A nanobody against a Clostridium phage tail terminator protein

An aspartate on a helix of the target, the phage tail terminator protein from Clostridium, lay cupped by the CDR2 loop of a designed nanobody. All structures here were computed, and the effect of each mutation was inferred from the predicted interface rather than measured.

Target sequence: MSILALAELISDMVGHQVYALSFPEYSEDEAVKLEITSGVQEAGGVDDFNIQLIVRASHPARTEKICIDIIENLDKKTNRIFDSGKCQMILAKAEAPQPYYMGQAENGAFLMSVDFRLLTTTLT

Starting nanobody: EVQLVESGGGLVQPGGSLRLSCAASGFTISDNAMSWVRQAPGKGLEWIGRIGLAGRINYNPSLKSLVTISRDNSKNTLYLQMNSLRAEDTATYYCAKPEVGAVYWGDLGAMDYWGQGTTVTVSS

A model of the two together, with the target as the first chain:
């Protein structure tokens, strides 16, 4: 599963630009990054990933708003084809009902995360 | 083989409207992000907007009031509706297919395939 292709799908679903693995060098006050924190292959050719979306913004209310947008648009969503038809997201499920506060970055920006379980399969 | 064919260009008076079409073959348009780009005579390429995998549409802020992007998945065709056209909108209009997982939506260097373009001339 391509993390770049996954970031593209999630960006489109949630309406915020999502970057793979790191915040971009030229990012504004607001940015979202995607990390895959674990993955196991289940029976039947389904892969089970834990993913983390980390949100950075200059104000805690704005940081939380972006997290809520992510949850509302990704939680419990099913059956999305991505990676130019090569992959299917079967289910995305939020691990918790609300965002987790991670503290402040060195520049004072607020960090929050939303964690999901992600079931996927390859459509070869 | 991937092909993109634009059509619908022509001569139009200021204040007029046109709808451009981009017929795609060799891939499924709804499984991919798609972009519109234009090039005015003697100018560089200007990104107009895109439609993503989940149907979300994003526009160049400077053009947002002039254009509407849509697609018809049953015809594998992308559309650009242009209204209130001005002389400065005279250009060759291209549809393009971005690379999977492109980091920035308006990154013209990250386009895998381009059509040949259709020319729009806005003149009294």
């Amino acid at each position: 599963m391509s993390i770049l292709a996954l970031a593209e799908l999630i960006s489109d679903m949630v309406g915020h630009q999502v970057y793979a693995l790191s915040f971009p060098e030229y990012s504004e006050d607001e940015a979202v990054k995607l990390e895959i924190t674990s993955g196991v292959q289940e029976a039947g050719g389904v892969d089970d990933f834990n993913i983390q979306l980390i949100v950075r913004a200059s104000h805690p209310a704005r940081t939380e708003k972006i997290c809520i947008d992510i949850i509302e648009n990704l939680d419990k969503k099913t059956n999305r084809i991505f990676d130019s038809g090569k992959c299917q997201m079967i289910l995305a499920k939020a691990e918790a009902p609300q965002p987790y506060y991670m503290g402040q970055a060195e520049n004072g920006a607020f960090l929050m995360s939303v964690d999901f379980r992600l079931l996927t399969t390859t459509l070869t | 083989e991937v092909q993109l064919v634009e059509s619908g260009g022509g001569l139009v008076q200021p204040g007029g409207s046109l709808r451009l079409s981009c017929a795609a073959s060799g891939f499924t348009i709804s499984d991919n992000a798609m972009s519109w780009v234009r090039q005015a005579p003697g100018k560089g390429l200007e990104w107009i907007g895109r439609i993503g995998l989940a149907g979300r549409i994003n526009y160049n802020p400077s053009l947002k009031s002039l254009v509407t992007i849509s697609r018809d998945n049953s015809k594998n065709t992308l559309y650009l509706q242009m209204n209130s056209l001005r002389a400065e909108d005279t250009a060759t209009y291209y549809c393009a297919k971005p690379e999977v997982g492109a980091v920035y939506w308006g990154d013209l260097g990250a386009m895998d395939y381009w059509g040949q373009g259709t020319t729009v001339t806005v003149s009294s």

Residues are numbered sequentially along each chain, not by an antibody scheme. The aspartate, target D12, formed a salt bridge with binder R50 and hydrogen bonds with the backbone of binder A54, G55 and R56. CDR1 reached target S84, while CDR3 met target A5, E8, S11, Q17, Y19 and D83. Each mutant was made from the best design so far, called the incumbent.

1. The predicted binding call for A54N+R56F was a loss. Binder A54 had rested against target D12 and M13, while R56 had hydrogen-bonded to their backbone. Asparagine added bulk and polarity, and a phenylalanine side chain could donate no such bonds. The mutant had no reliable pose, and the two effects could not be separated.

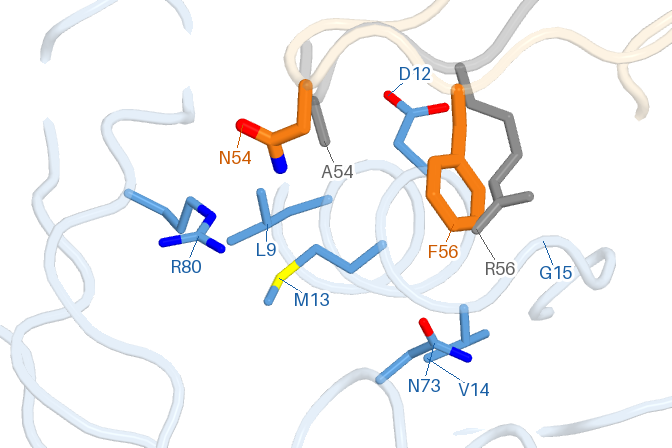
A54N+R56F near target D12, M13 and G15, with old side chains in gray, new ones in orange and target residues in blue. These views use one predicted model apiece and draw its polar contacts as dashes; some don't hold up in repeat predictions, and the text doesn't count them.

2. For the binder carrying G52N+L53H, the computed association was disfavored relative to the incumbent. Binder G52 had only grazed target D12, but L53 had nestled against target E8, L9 and F82. The new contacts were uncertain. Asparagine may have crowded the loop, or histidine may have been too polar for that partly hydrophobic patch.

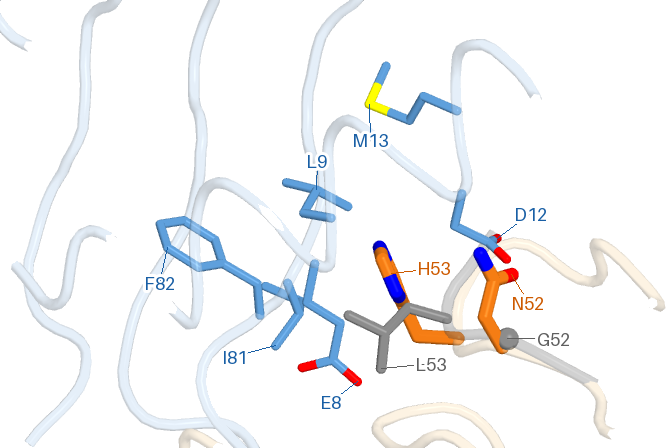
G52N+L53H laid onto the earlier design's pose, near target E8, L9, D12 and F82.

3. V100N, compared with the incumbent, was predicted to reduce affinity. In CDR3, V100 had lain against target A5 and D83, whereas the mutant could not be placed with confidence. Asparagine is similar to valine in size, so the loss probably reflected a preference for nonpolar surface beside the alanine methyl group.

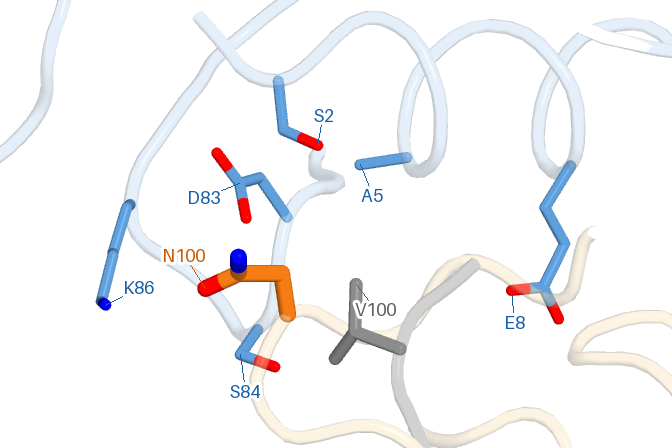
V100N beside target A5, E8, D83 and S84.

4. The modeled complex suggested that G55R loosened binding. Binder G55 had hydrogen-bonded to target D12 through its backbone, and no dependable arrangement emerged for arginine. Glycine permits backbone angles that other residues resist, which may have let CDR2 curl around the carboxylate.

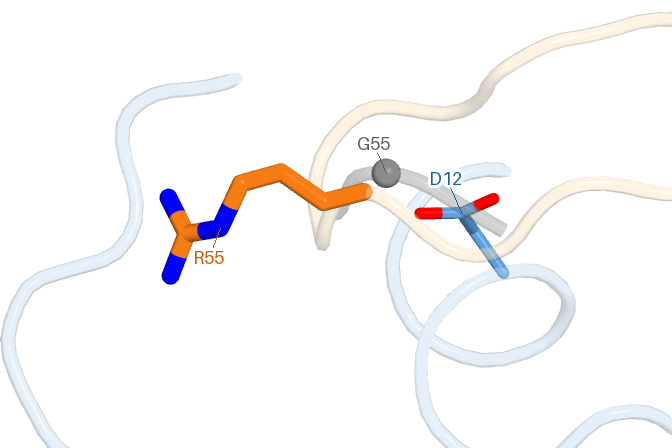
G55R beside target D12.

5. With R56Y, predicted binding went down. Binder R56 had leaned on target D12 and G15 and hydrogen-bonded to the backbone of D12 and M13. Tyrosine's placement was unresolved, but a rigid, neutral ring seemed a poor substitute for a flexible, positively charged hydrogen-bond donor.

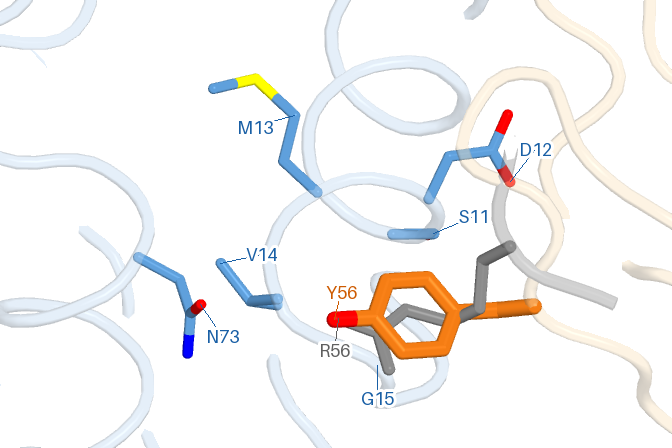
R56Y near target D12, M13, G15 and N73.

6. The computed binding call for A54F was a loss. The methyl group of binder A54 had fitted against target D12 and M13, and the mutant found no convincing pose. A phenyl ring plausibly needed too much room for the loop backbone to stay on D12.

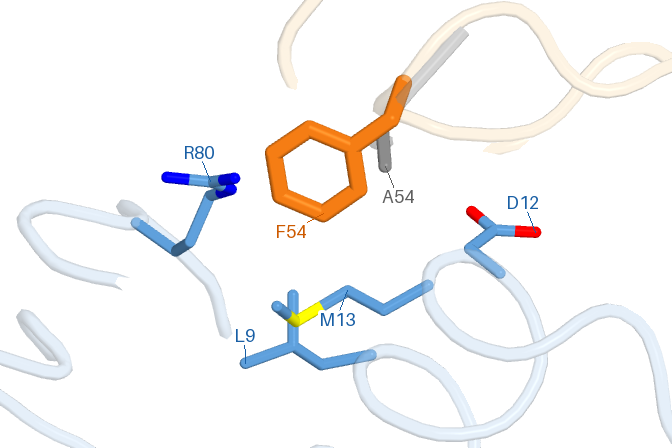
A54F near target L9, D12, M13 and R80.

7. For D31N+R56F, association was predicted to be less favorable than for the incumbent. Binder D31, in CDR1, had only brushed target I81, S84 and G85. The mutant's contacts could not be trusted. Losing the arginine's hydrogen bonds was the likelier cause, given R56Y, although D31N was not tested alone.

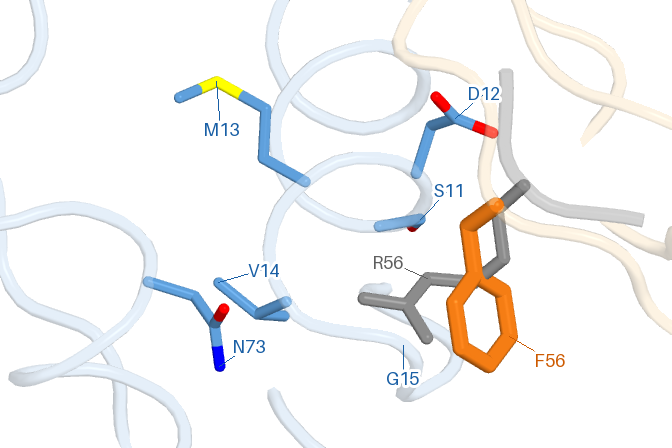
R56F near target D12, M13, G15 and N73.

8. V100D+Y104V was predicted to lower affinity relative to the incumbent. Binder V100 had touched target A5 and D83, and Y104 had lain against target Y19. The mutant had no well-defined pose. Aspartate may have been repelled by target D83 and E8, while the short valine may have fallen short of Y19.

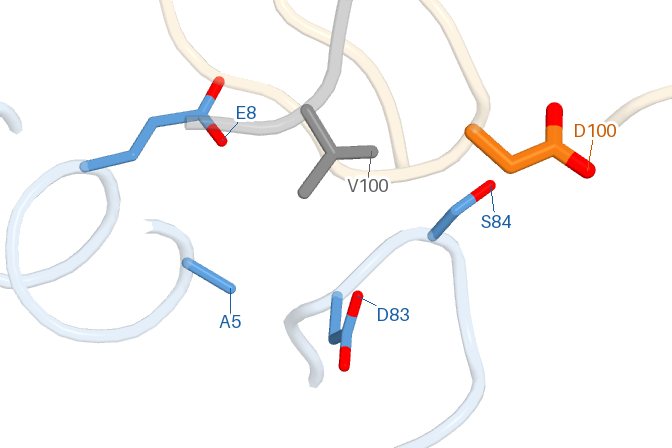
V100D laid onto the earlier design's pose, near target A5, E8 and D83.

9. Modeling suggested that D31E+R50L weakened binding, so the starting design remained the incumbent. Glutamate kept the charge of binder D31 at a marginal contact, but leucine could not reproduce the salt bridge from binder R50 to target D12. That seemed the costlier change, though the mutations came together and the resulting pose was unreliable.

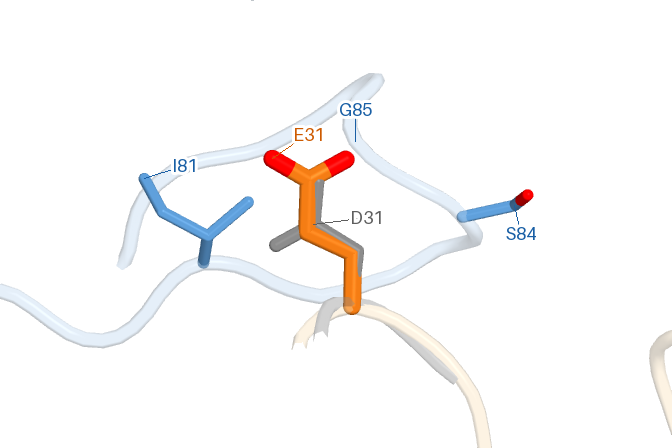
D31E laid onto the earlier design's pose, near target I81, S84 and G85.

10. With Y104N, predicted binding went up sharply. Binder Y104 had simply rested against target Y19, whereas N104 hydrogen-bonded to it. A compact amide apparently suited this tyrosine better than a second bulky ring did, offering a directional bond in less space. The mutant became the incumbent.

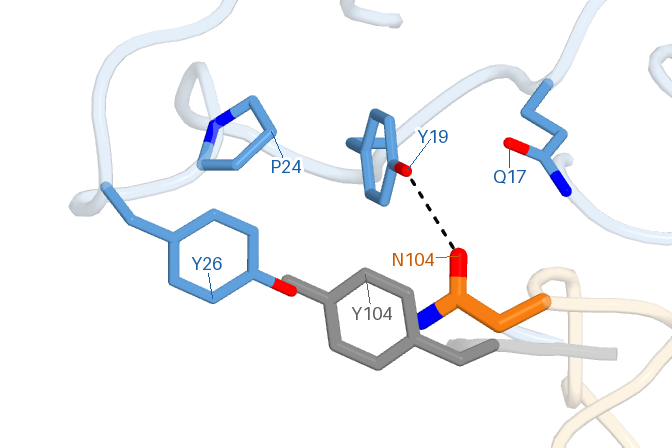
Y104N near target Q17, Y19, P24 and Y26.

11. The predicted binding call for E99R was a gain, and the mutation was carried forward with Y104N. Neither glutamate nor arginine at this CDR3 position held a steady contact with the target, so contacts did not explain the result. Reversing the charge may have improved longer-range attraction to a site bearing target E8, D12 and D83.

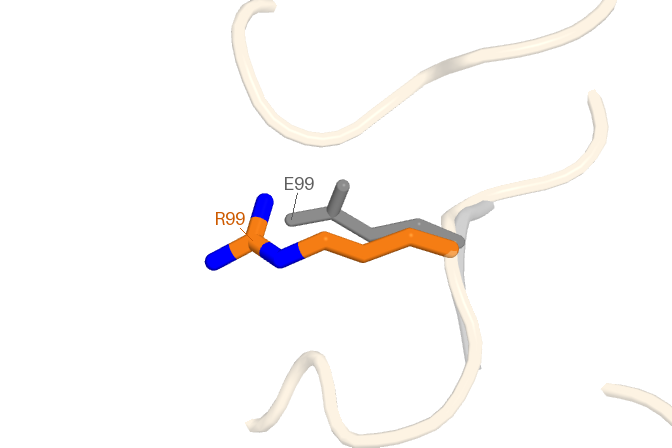
E99R, with no target residue close enough to be drawn.

12. For the binder carrying R99N, the modeled association was disfavored relative to the incumbent. Binder N99 skimmed target E8, where R99 had made no lasting contact, so direct contacts again gave no explanation. The result was consistent with a benefit from positive charge, and R99 was retained.

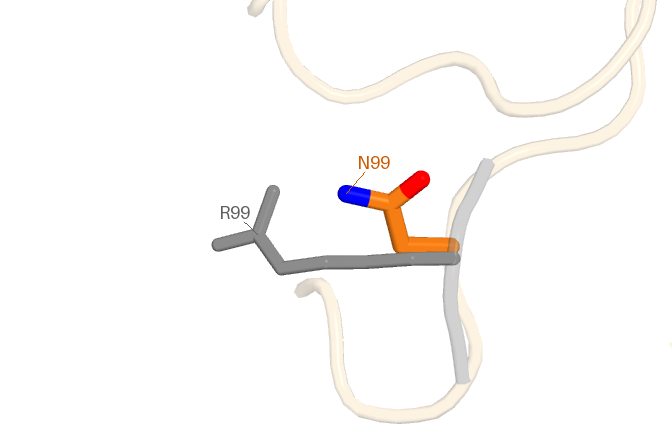
R99N, with no target residue near enough to be shown.

13. D31Y+A33S, compared with the incumbent, was predicted to enhance affinity, and both mutations were kept. Binder D31 by now sat against target I81, S84 and G85, and Y31 covered the same residues with a broad, uncharged ring. Binder A33 had scarcely reached target E8, whereas S33 hydrogen-bonded to it. Binder L53 also gained contact with target D12. Either CDR1 mutation, or both, could have supplied the improvement.

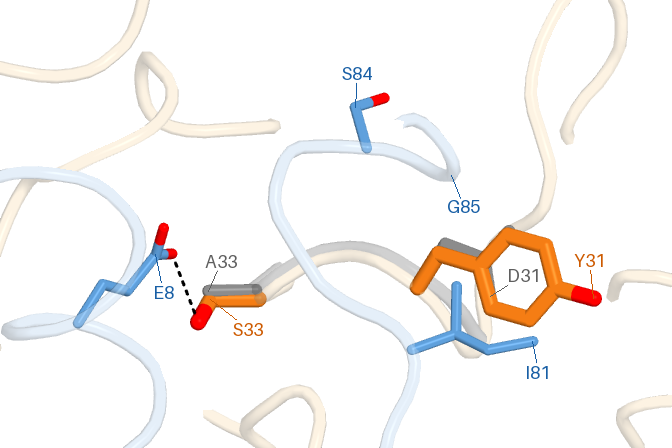
D31Y+A33S near target E8, I81, S84 and G85.

14. The modeled complex suggested that V100N+G101N greatly loosened binding. Binder V100 had contacted target A5 and D83, and the backbone of G101 had hydrogen-bonded to target E8. No credible pose replaced that arrangement. V100N had already been unfavorable alone, and a side chain at binder position 101 may additionally have distorted the loop.

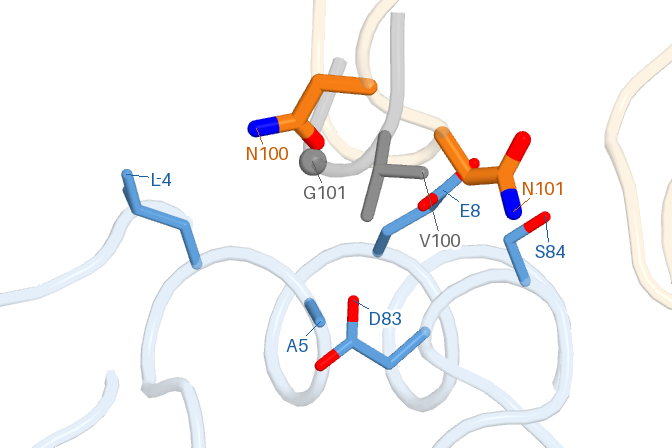
V100N+G101N laid onto the earlier design's pose, near target L4, A5, E8 and D83.

15. With G52M+V100K, expected binding fell steeply, and the incumbent stood. The mutant's position on the target was uncertain. Methionine may have lacked room where binder G52 had grazed target D12. Lysine might have paired with target D83, but it also displaced the compact, nonpolar valine beside target A5. Neither mutation could be blamed alone.

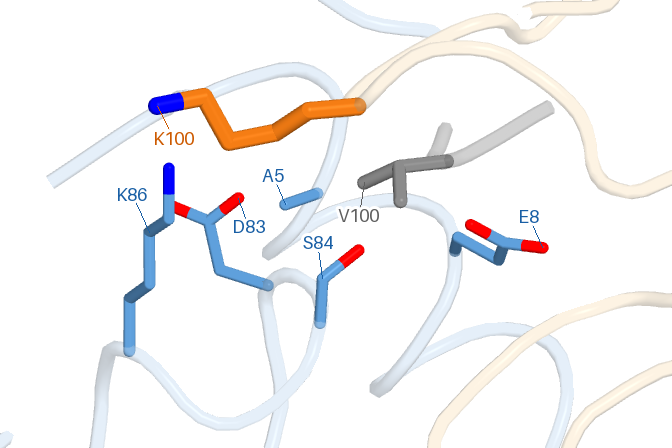
V100K near target A5, E8, D83 and K86.

The best design carried D31Y+A33S+E99R+Y104N. Its interface was modeled with confidence, and it was predicted to bind far better than the start.

Final nanobody: EVQLVESGGGLVQPGGSLRLSCAASGFTISYNSMSWVRQAPGKGLEWIGRIGLAGRINYNPSLKSLVTISRDNSKNTLYLQMNSLRAEDTATYYCAKPRVGAVNWGDLGAMDYWGQGTTVTVSS

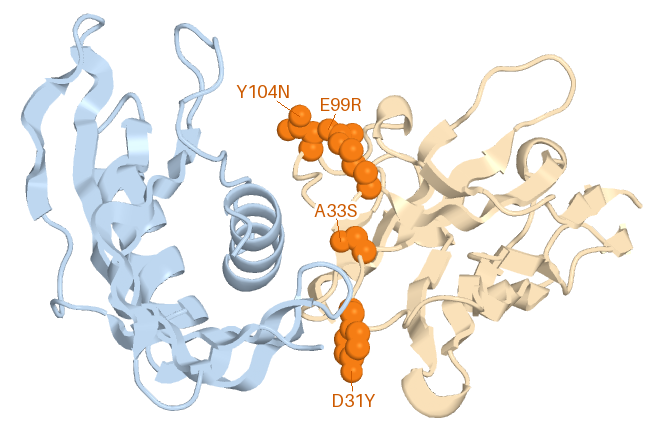
The whole final complex, with the target in pale blue, the binder in pale orange and the side chains that differ from the start as orange spheres.

The predictions favored a binder that enclosed target D12 with CDR2: R50 for the salt bridge, small A54 and G55 for backbone hydrogen bonds, R56 for bonds to the target backbone, and hydrophobic L53 against target L9 and F82. In CDR3 they favored nonpolar V100 at target A5, the G101 backbone at target E8 and, most clearly, a small hydrogen-bonding N104 at target Y19, with binder V103 and W105 packing on either side. Arginine was preferred at binder position 99 despite lacking a steady contact. In CDR1, aromatic Y31 and hydroxyl-bearing S33 were favored as a pair, flanking the bond from N32 to target S84. The predictions argued against adding bulk at binder positions 54 and 55 (and perhaps 52 and 101), giving up the CDR2 arginines, or putting a polar or charged side chain at position 100.